# An antibody Fv against a nonstructural protein

The target was a nonstructural protein, or possibly one domain of it. The binder was an antibody Fv with heavy (HC) and light (LC) variable domains, each numbered sequentially.

Target sequence: MKFQIYAIRDIHTGFMSPTVDQNDACAMRNFAHAVRNPSSLMNSHTADYQLFQLGTYDVDTGEIVPCVPRLVVAGSSLEV

Starting Fv: VH: EVQLQQSGPELVQPGASVKISCKTSGYDITKHYIHWVKQSHGKSLEWIGGIFPGIGEISYKQSFKDKATLTVDKSSSTAYMELNSLTSEDSAVYYCATNKFAYWGQGTLVTVSA VL: DILLTQSPAILSVSPGERVSFSCRASQSVGKNLHWFQQRINGSPRLLIEYASTLKSGIPSRFSGSGSGTDFTLTINSVESEDIADYYCQQQYSLPRTFGSGTKLEIK

In silico complex, binder last:
Amino acid sequence: MKFQIYAIRDIHTGFMSPTVDQNDACAMRNFAHAVRNPSSLMNSHTADYQLFQLGTYDVDTGEIVPCVPRLVVAGSSLEV
Amino acid sequence: EVQLQQSGPELVQPGASVKISCKTSGYDITKHYIHWVKQSHGKSLEWIGGIFPGIGEISYKQSFKDKATLTVDKSSSTAYMELNSLTSEDSAVYYCATNKFAYWGQGTLVTVSA
Amino acid sequence: DILLTQSPAILSVSPGERVSFSCRASQSVGKNLHWFQQRINGSPRLLIEYASTLKSGIPSRFSGSGSGTDFTLTINSVESEDIADYYCQQQYSLPRTFGSGTKLEIK
């Protein structure tokens, strides 16, 4: 079973620790939740953050296959 | 090129409902907001609300929560706004727009006859 | 709600003149203030974003300045095609609000 590997990119400092999710919709919801957390620095600087897909992860074999980083959604797009 | 094409003018009776369409092209409707804006004749613009289909979020101005319903058909890249229980105060031009109001539809005139 | 007050309601100028539009916010919006043009029978058109950033494709005669509560849109040499209504809009808080508008007339 293959999951997707995502990371939030801070445009000033680079990619944060990667996570896995099933698809872009799930990853976008989690990203929106993270940047909208009022206790988070991401909340005050939402436009500085971007969600990228970095590859795939096979939960059965542990295989990681990288891809060219793909912008999934910009933090600025989440601003109403 | 981003384009928003709205449905044509509506003449409706008080108490009726109307559903306005906004077909988008060159714009991924699932990864951005689509906004709706009211302009009464000769007056300023009033934000109604916005919808982000990819994360399932809808935001309304409080005064429009019981008046307007925002939906999207992802397969046709078309956003909709339904206005219910129409009165003469709802007579206006209604626009759809992209994130941060960067691109606008041509407007849809709604006239509620007395 | 953040009230945006534009003054004057009508500006009447001759071609080639410099004109400035005023927008005042009821509370600070930082630089989250944007300017739109609406010609007669037309849709709004984004001119300036974030107080001073000229949108791609907009003529360089347009400029914006200000932060906090006081903002200015300037046309440094008015042309006949600039006859329109001009609106400011704040993106700082919900609900999003637009200013009352200023009509530009050419003598």

The target's site included a helical face bearing Met28, Arg29, Ala32 and Arg36, strand residues Val72 and Val73, and the final stretch from Ser76 to Val80. Initially, HC Ile55 lay against the helix, HC Glu57 paired with Arg36, and both chains surrounded Val80.

All structures and binding effects here were model predictions, and experiments might show otherwise. Each candidate was compared with the template, meaning the best design so far. Binder residues carry HC or LC, while unprefixed residues belong to the target.

## 1. HC G54N/I55V

With HC G54N/I55V, the candidate was a much poorer predicted binder. In CDR-H2, HC Gly54 had grazed Ala25 and Met28, while HC Ile55 had rested on Met28 and Arg29. No reliable pose emerged, so crowding by asparagine and lost packing from the shorter valine remained only possibilities. The starting design stayed the template.

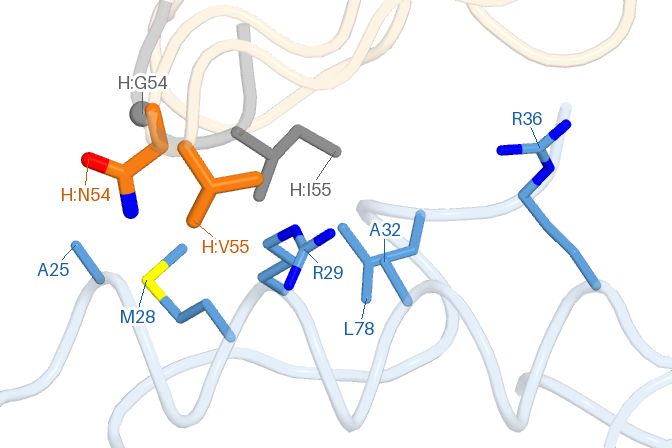
HC G54N/I55V is shown near Ala25, Met28 and Arg29, with old side chains gray, new ones orange and target residues blue. In every panel, a dashed line is a polar contact in that particular model; the text counts only contacts that most of the models share.

## 2. HC Y33Q

Predicted affinity was far lower after HC Y33Q. In CDR-H1, HC Tyr33 had hydrogen-bonded to Arg36 and lain against Leu78, Glu79 and Val80. The glutamine candidate could not be placed confidently and was dropped. Glutamine can form hydrogen bonds, so the missing aromatic surface was the likelier problem.

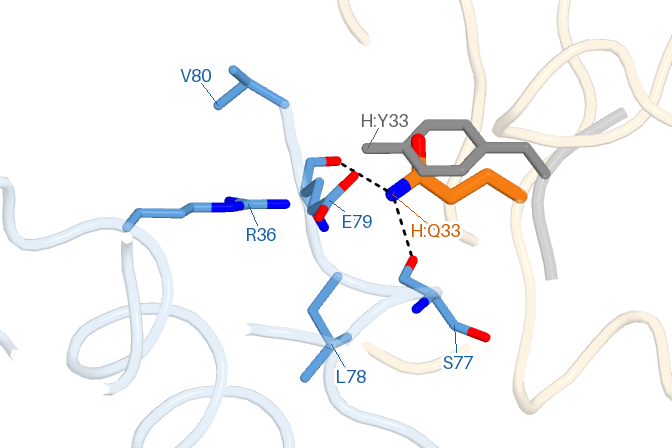
HC Y33Q is shown beside Arg36, Leu78, Glu79 and Val80.

## 3. HC Y33W

HC Y33W was predicted to be helpful, and this candidate became the template. Tryptophan gave up tyrosine's bond to Arg36 but hydrogen-bonded to the backbone of Leu78 and Glu79 while packing against Glu79 and Val80. A broad ring with an NH donor apparently suited this exposed backbone. Nearby, HC Lys31 gained a salt bridge to Asp24 and contact with Met28.

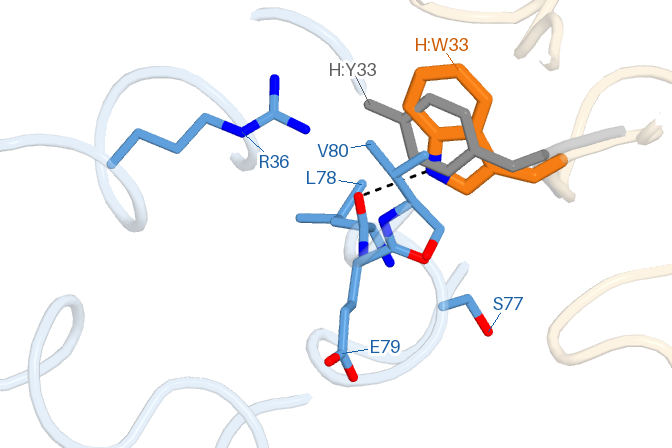
HC Y33W is shown with Arg36 and the stretch from Ser77 to Val80.

## 4. HC F52W/S59D

The pair HC F52W/S59D was expected to hurt severely and was discarded. HC Phe52 had leaned on Leu78, and HC Ser59 had just reached Val80. Extra bulk at the first position or a charge near the nonpolar valine could have been responsible, but there was no trustworthy pose to consult.

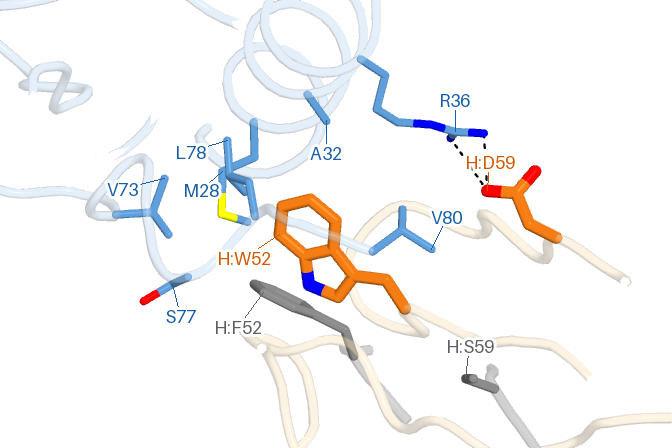
HC F52W/S59D is shown with Met28, Arg36, Leu78 and Val80.

## 5. HC K31V

HC K31V left predicted affinity about level, so the template stood. HC Lys31 had paired with Asp24, touched Met28 and Val72, and bonded to the Val72 backbone, but it also sat near the positive Arg70. Valine simply packed against Met28 and Val73. Relief from repulsion may have offset the lost polar contacts.

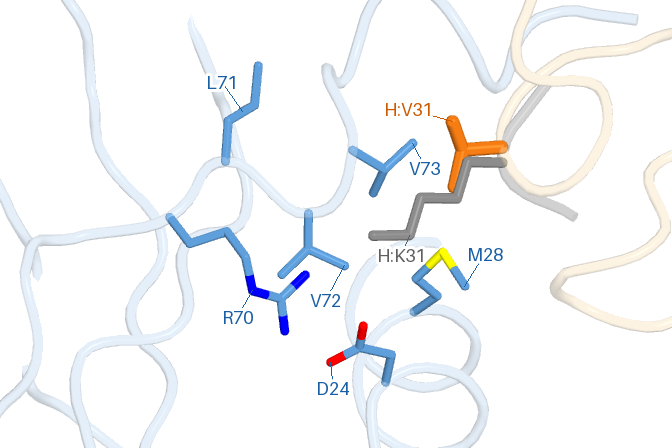
HC K31V is shown among Asp24, Met28, Arg70, Val72 and Val73.

## 6. HC G54F

HC G54F gave a poorer predicted binder and was not kept. Where glycine had only brushed the helix, phenylalanine pressed against Asp24, Ala25 and Met28. HC Phe52 also reached Met28, while HC Lys31 lost its packing on Val72. Despite the added contacts, the loop may have needed glycine's small size or backbone freedom.

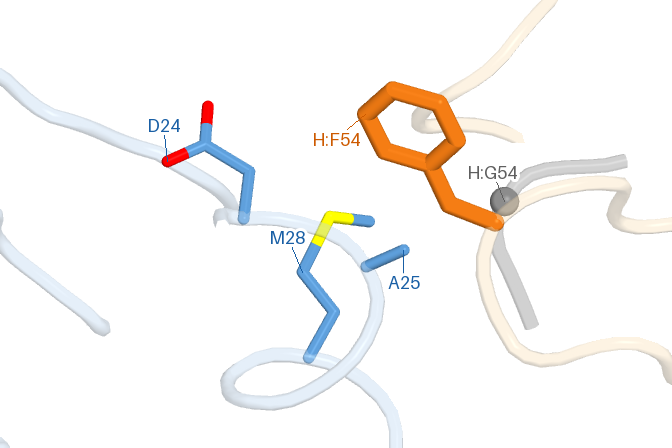
HC G54F is shown next to Asp24, Ala25 and Met28.

## 7. HC K31S/I34M

Predicted affinity rose with HC K31S/I34M, and both changes entered the template. Serine lost lysine's salt bridge to Asp24 but avoided the like charge of Arg70, kept the bond to the Val72 backbone and touched Val73. HC Lys100 gained a hydrogen bond to the Ser76 backbone. HC position 34 made no lasting target contact with either side chain, and this candidate alone could not apportion the credit.

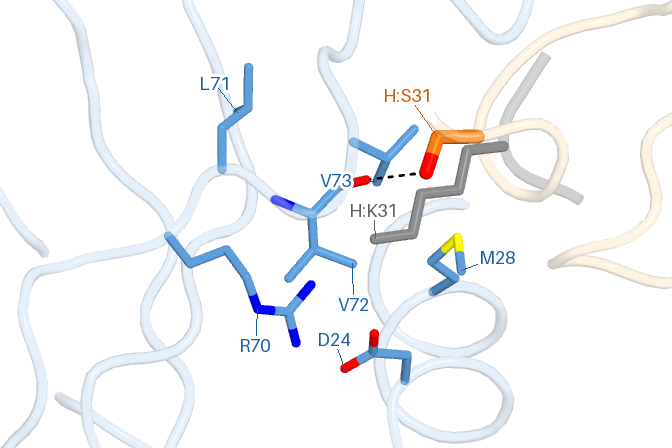
HC K31S is shown with Asp24, Arg70, Val72 and Val73.

## 8. HC I55F/N99I

Together, HC I55F/N99I were predicted to be harmless but no improvement, and neither was retained here. Phenylalanine extended isoleucine's contacts with Met28 and Arg29 to include Ala25 and Ala32, and HC Phe52 reached Met28. HC position 99, in CDR-H3, had no steady contact before or after. LC Arg96 lost a salt bridge to Glu79, perhaps offsetting the added packing.

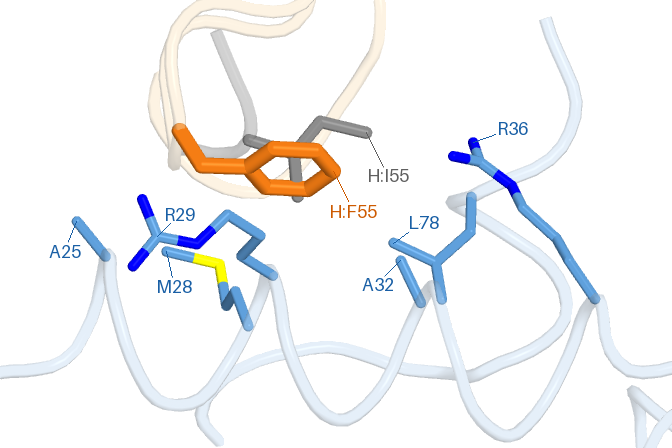
HC I55F is shown against Ala25, Met28, Arg29 and Ala32.

## 9. HC I55F

On its own, HC I55F made no clear difference to predicted affinity, and the template was unchanged. The ring again spread across Ala25, Met28, Arg29 and Ala32, and HC Phe52 again met Met28. This time the LC Arg96 salt bridge was not lost, which weakened the idea of a trade-off. Wider coverage of the helix was apparently not enough by itself.

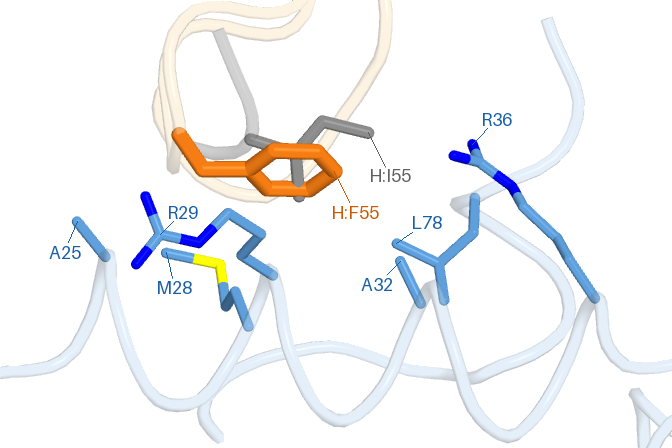
HC I55F is shown along the helix from Ala25 to Arg36.

## 10. HC W33Y/I55Q

HC W33Y/I55Q was predicted to be very harmful and was rejected. It removed the tryptophan that held the Leu78 backbone, Glu79 and Val80, and put a polar amide where isoleucine had covered Met28 and Arg29. No dependable pose resulted. Tyrosine had already trailed tryptophan in candidate 3, but glutamine's share of the loss was unknown.

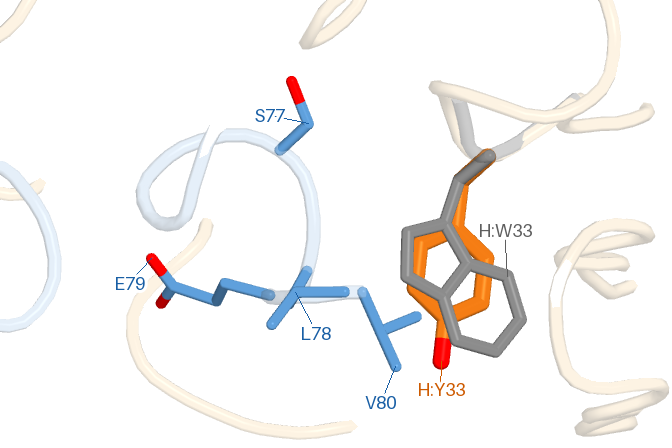
HC W33Y is overlaid on the template's pose beside Leu78, Glu79 and Val80.

## 11. HC S31K

The reversal HC S31K lowered predicted affinity, so serine stayed. Lysine regained the Asp24 salt bridge and packing on Met28 and Val72, but it approached Arg70 again and lacked serine's bond to the Val72 backbone. Because HC Met34 remained, this comparison showed that serine itself contributed, plausibly by being both small and uncharged.

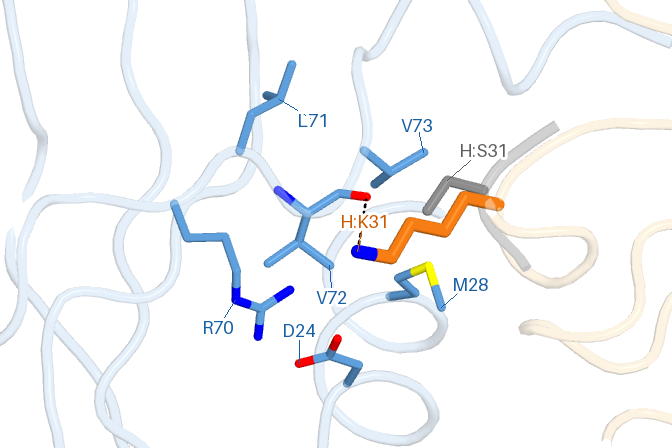
HC S31K is shown among Asp24, Met28, Arg70 and Val72.

## 12. HC I29F/I55F

With HC I29F/I55F, the candidate was a better predicted binder and became the template. HC Phe55 covered Ala32 as well as Met28 and Arg29, while HC position 29 had no steady target contact before or after. The HC Ser31 bond to Val72 and the LC Arg96 bridge to Glu79 both disappeared, so the contacts did not explain the gain. Since HC I55F alone had been neutral, HC Phe29 probably mattered, perhaps by shaping CDR-H1, though it was never tested separately.

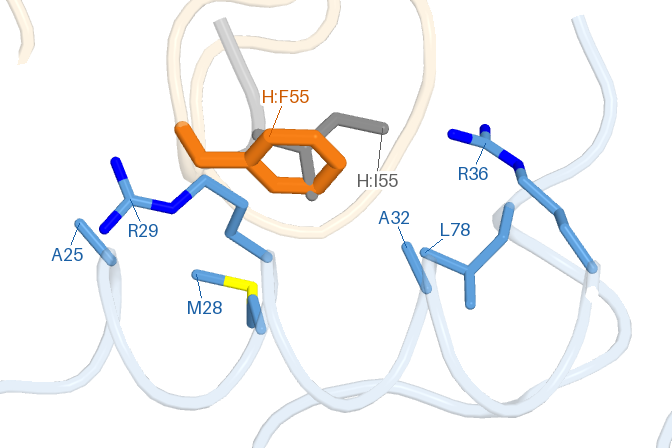
HC I55F is shown with Met28, Arg29 and Ala32.

## 13. HC H32N/G54T

Predicted affinity fell sharply with HC H32N/G54T, and the template was kept. Asparagine hydrogen-bonded to Ser77, which histidine had scarcely touched, and threonine packed against Ala25 and Met28. Other contacts appeared too, including a salt bridge from HC Lys100 to Glu79. These gains did not explain the decline. Losing glycine was a suspect, as in candidate 6, but the changes were not separated.

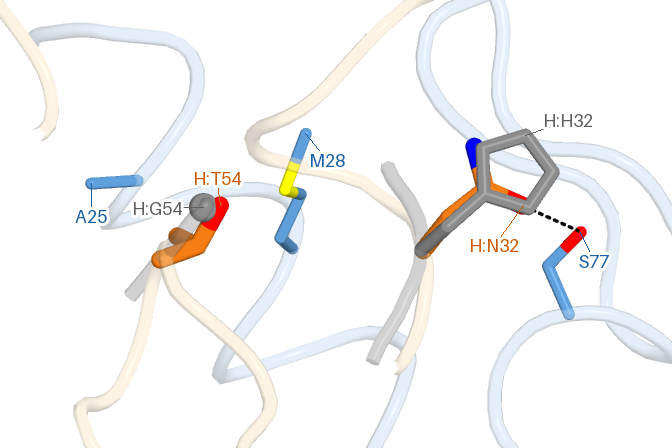
HC H32N/G54T is shown near Ala25, Met28 and Ser77.

## 14. HC E57I

HC E57I produced a far poorer predicted binder and was set aside. HC Glu57 had formed a salt bridge with Arg36, which a hydrocarbon side chain cannot do. The model found no convincing pose, suggesting that this charge pair helped position CDR-H2 on the helix.

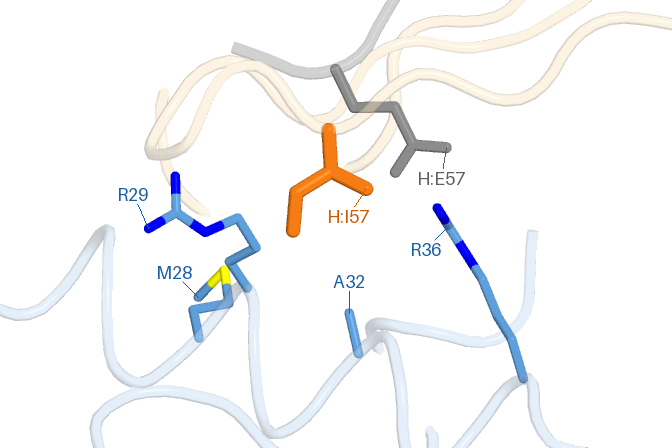
HC E57I is shown beside Arg29, Ala32 and Arg36.

## 15. HC S31Y

The change HC S31Y was expected to hurt greatly and was not adopted. Serine had touched only Val73, whereas tyrosine hydrogen-bonded to Asp24 and packed against Met28 and Val72. Like lysine, it reached Asp24 yet fared worse than serine, so a large side chain here may have disturbed the surrounding fit.

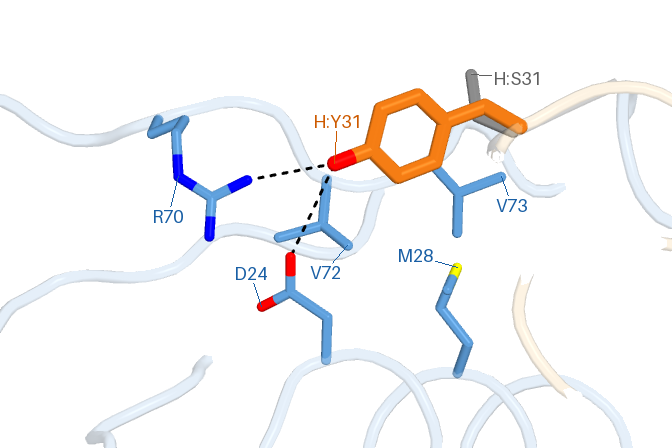
HC S31Y is shown with Asp24, Met28, Val72 and Val73.

## 16. HC E57G/S59R

Predicted affinity was much lower for HC E57G/S59R, leaving the template in place. Glycine abolished the salt bridge to Arg36, and arginine replaced serine's contact with Val80 with a positive charge near Arg36. HC Trp33 lost its hold on Glu79, although it gained packing on Leu78 and LC Gln91 bonded to the Val80 backbone. Exchanging attraction for repulsion was the likely cause, with each change's share unresolved.

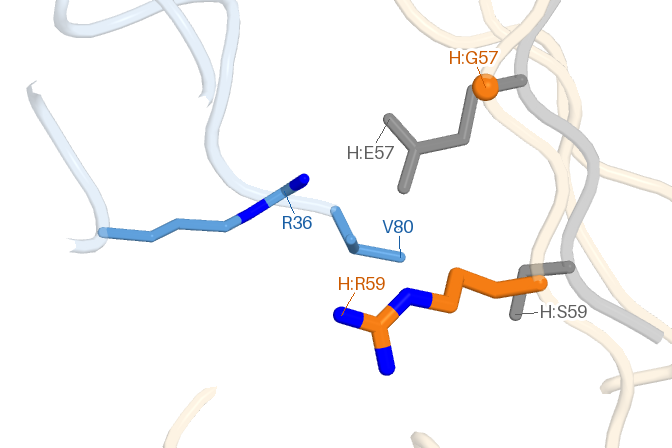
HC E57G/S59R is shown with Arg36 and Val80.

## What the predictions favored

The best design was candidate 12, carrying HC I29F/K31S/Y33W/I34M/I55F and the original LC. It was a far better predicted binder than the start, with a confidently modelled interface.

Final Fv: VH: EVQLQQSGPELVQPGASVKISCKTSGYDFTSHWMHWVKQSHGKSLEWIGGIFPGFGEISYKQSFKDKATLTVDKSSSTAYMELNSLTSEDSAVYYCATNKFAYWGQGTLVTVSA VL: DILLTQSPAILSVSPGERVSFSCRASQSVGKNLHWFQQRINGSPRLLIEYASTLKSGIPSRFSGSGSGTDFTLTINSVESEDIADYYCQQQYSLPRTFGSGTKLEIK

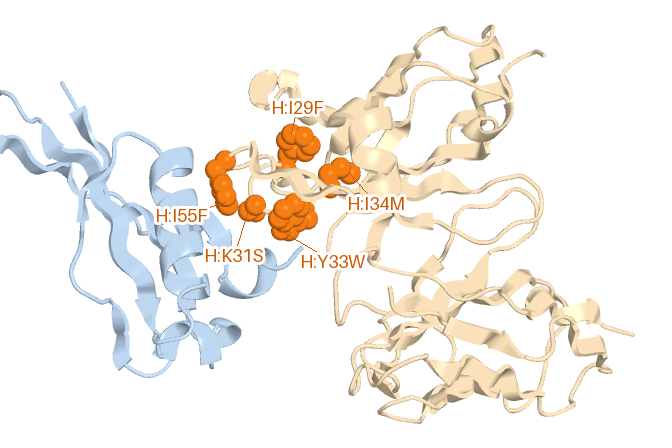
The final complex is shown with the target pale blue, the binder pale orange and side chains that differ from the start as orange spheres.

At the target's end, the predictions favored tryptophan at HC position 33, combining aromatic packing with hydrogen bonding to the backbone of Leu78 and Glu79. HC His35, HC Trp47, HC Ser59 and LC Leu94 enclosed Val80, while LC Arg96 and HC Lys100 bonded to the backbones of Val80 and Ser76, respectively. Of these six, only HC Ser59 was varied.

Along the helix, they favored an acidic HC Glu57 facing Arg36, a compact HC Gly54, and hydrophobic side chains at HC positions 52 and 55 over Met28. Phenylalanine at HC position 55 came out ahead only alongside HC Phe29. Beside Val73, small, neutral HC Ser31 did best.

The changes to avoid were lysine or tyrosine at HC position 31, loss of the ring at HC position 33, replacement of HC Gly54, and removal of the negative charge facing Arg36. Extra contacts alone did not reliably raise predicted affinity.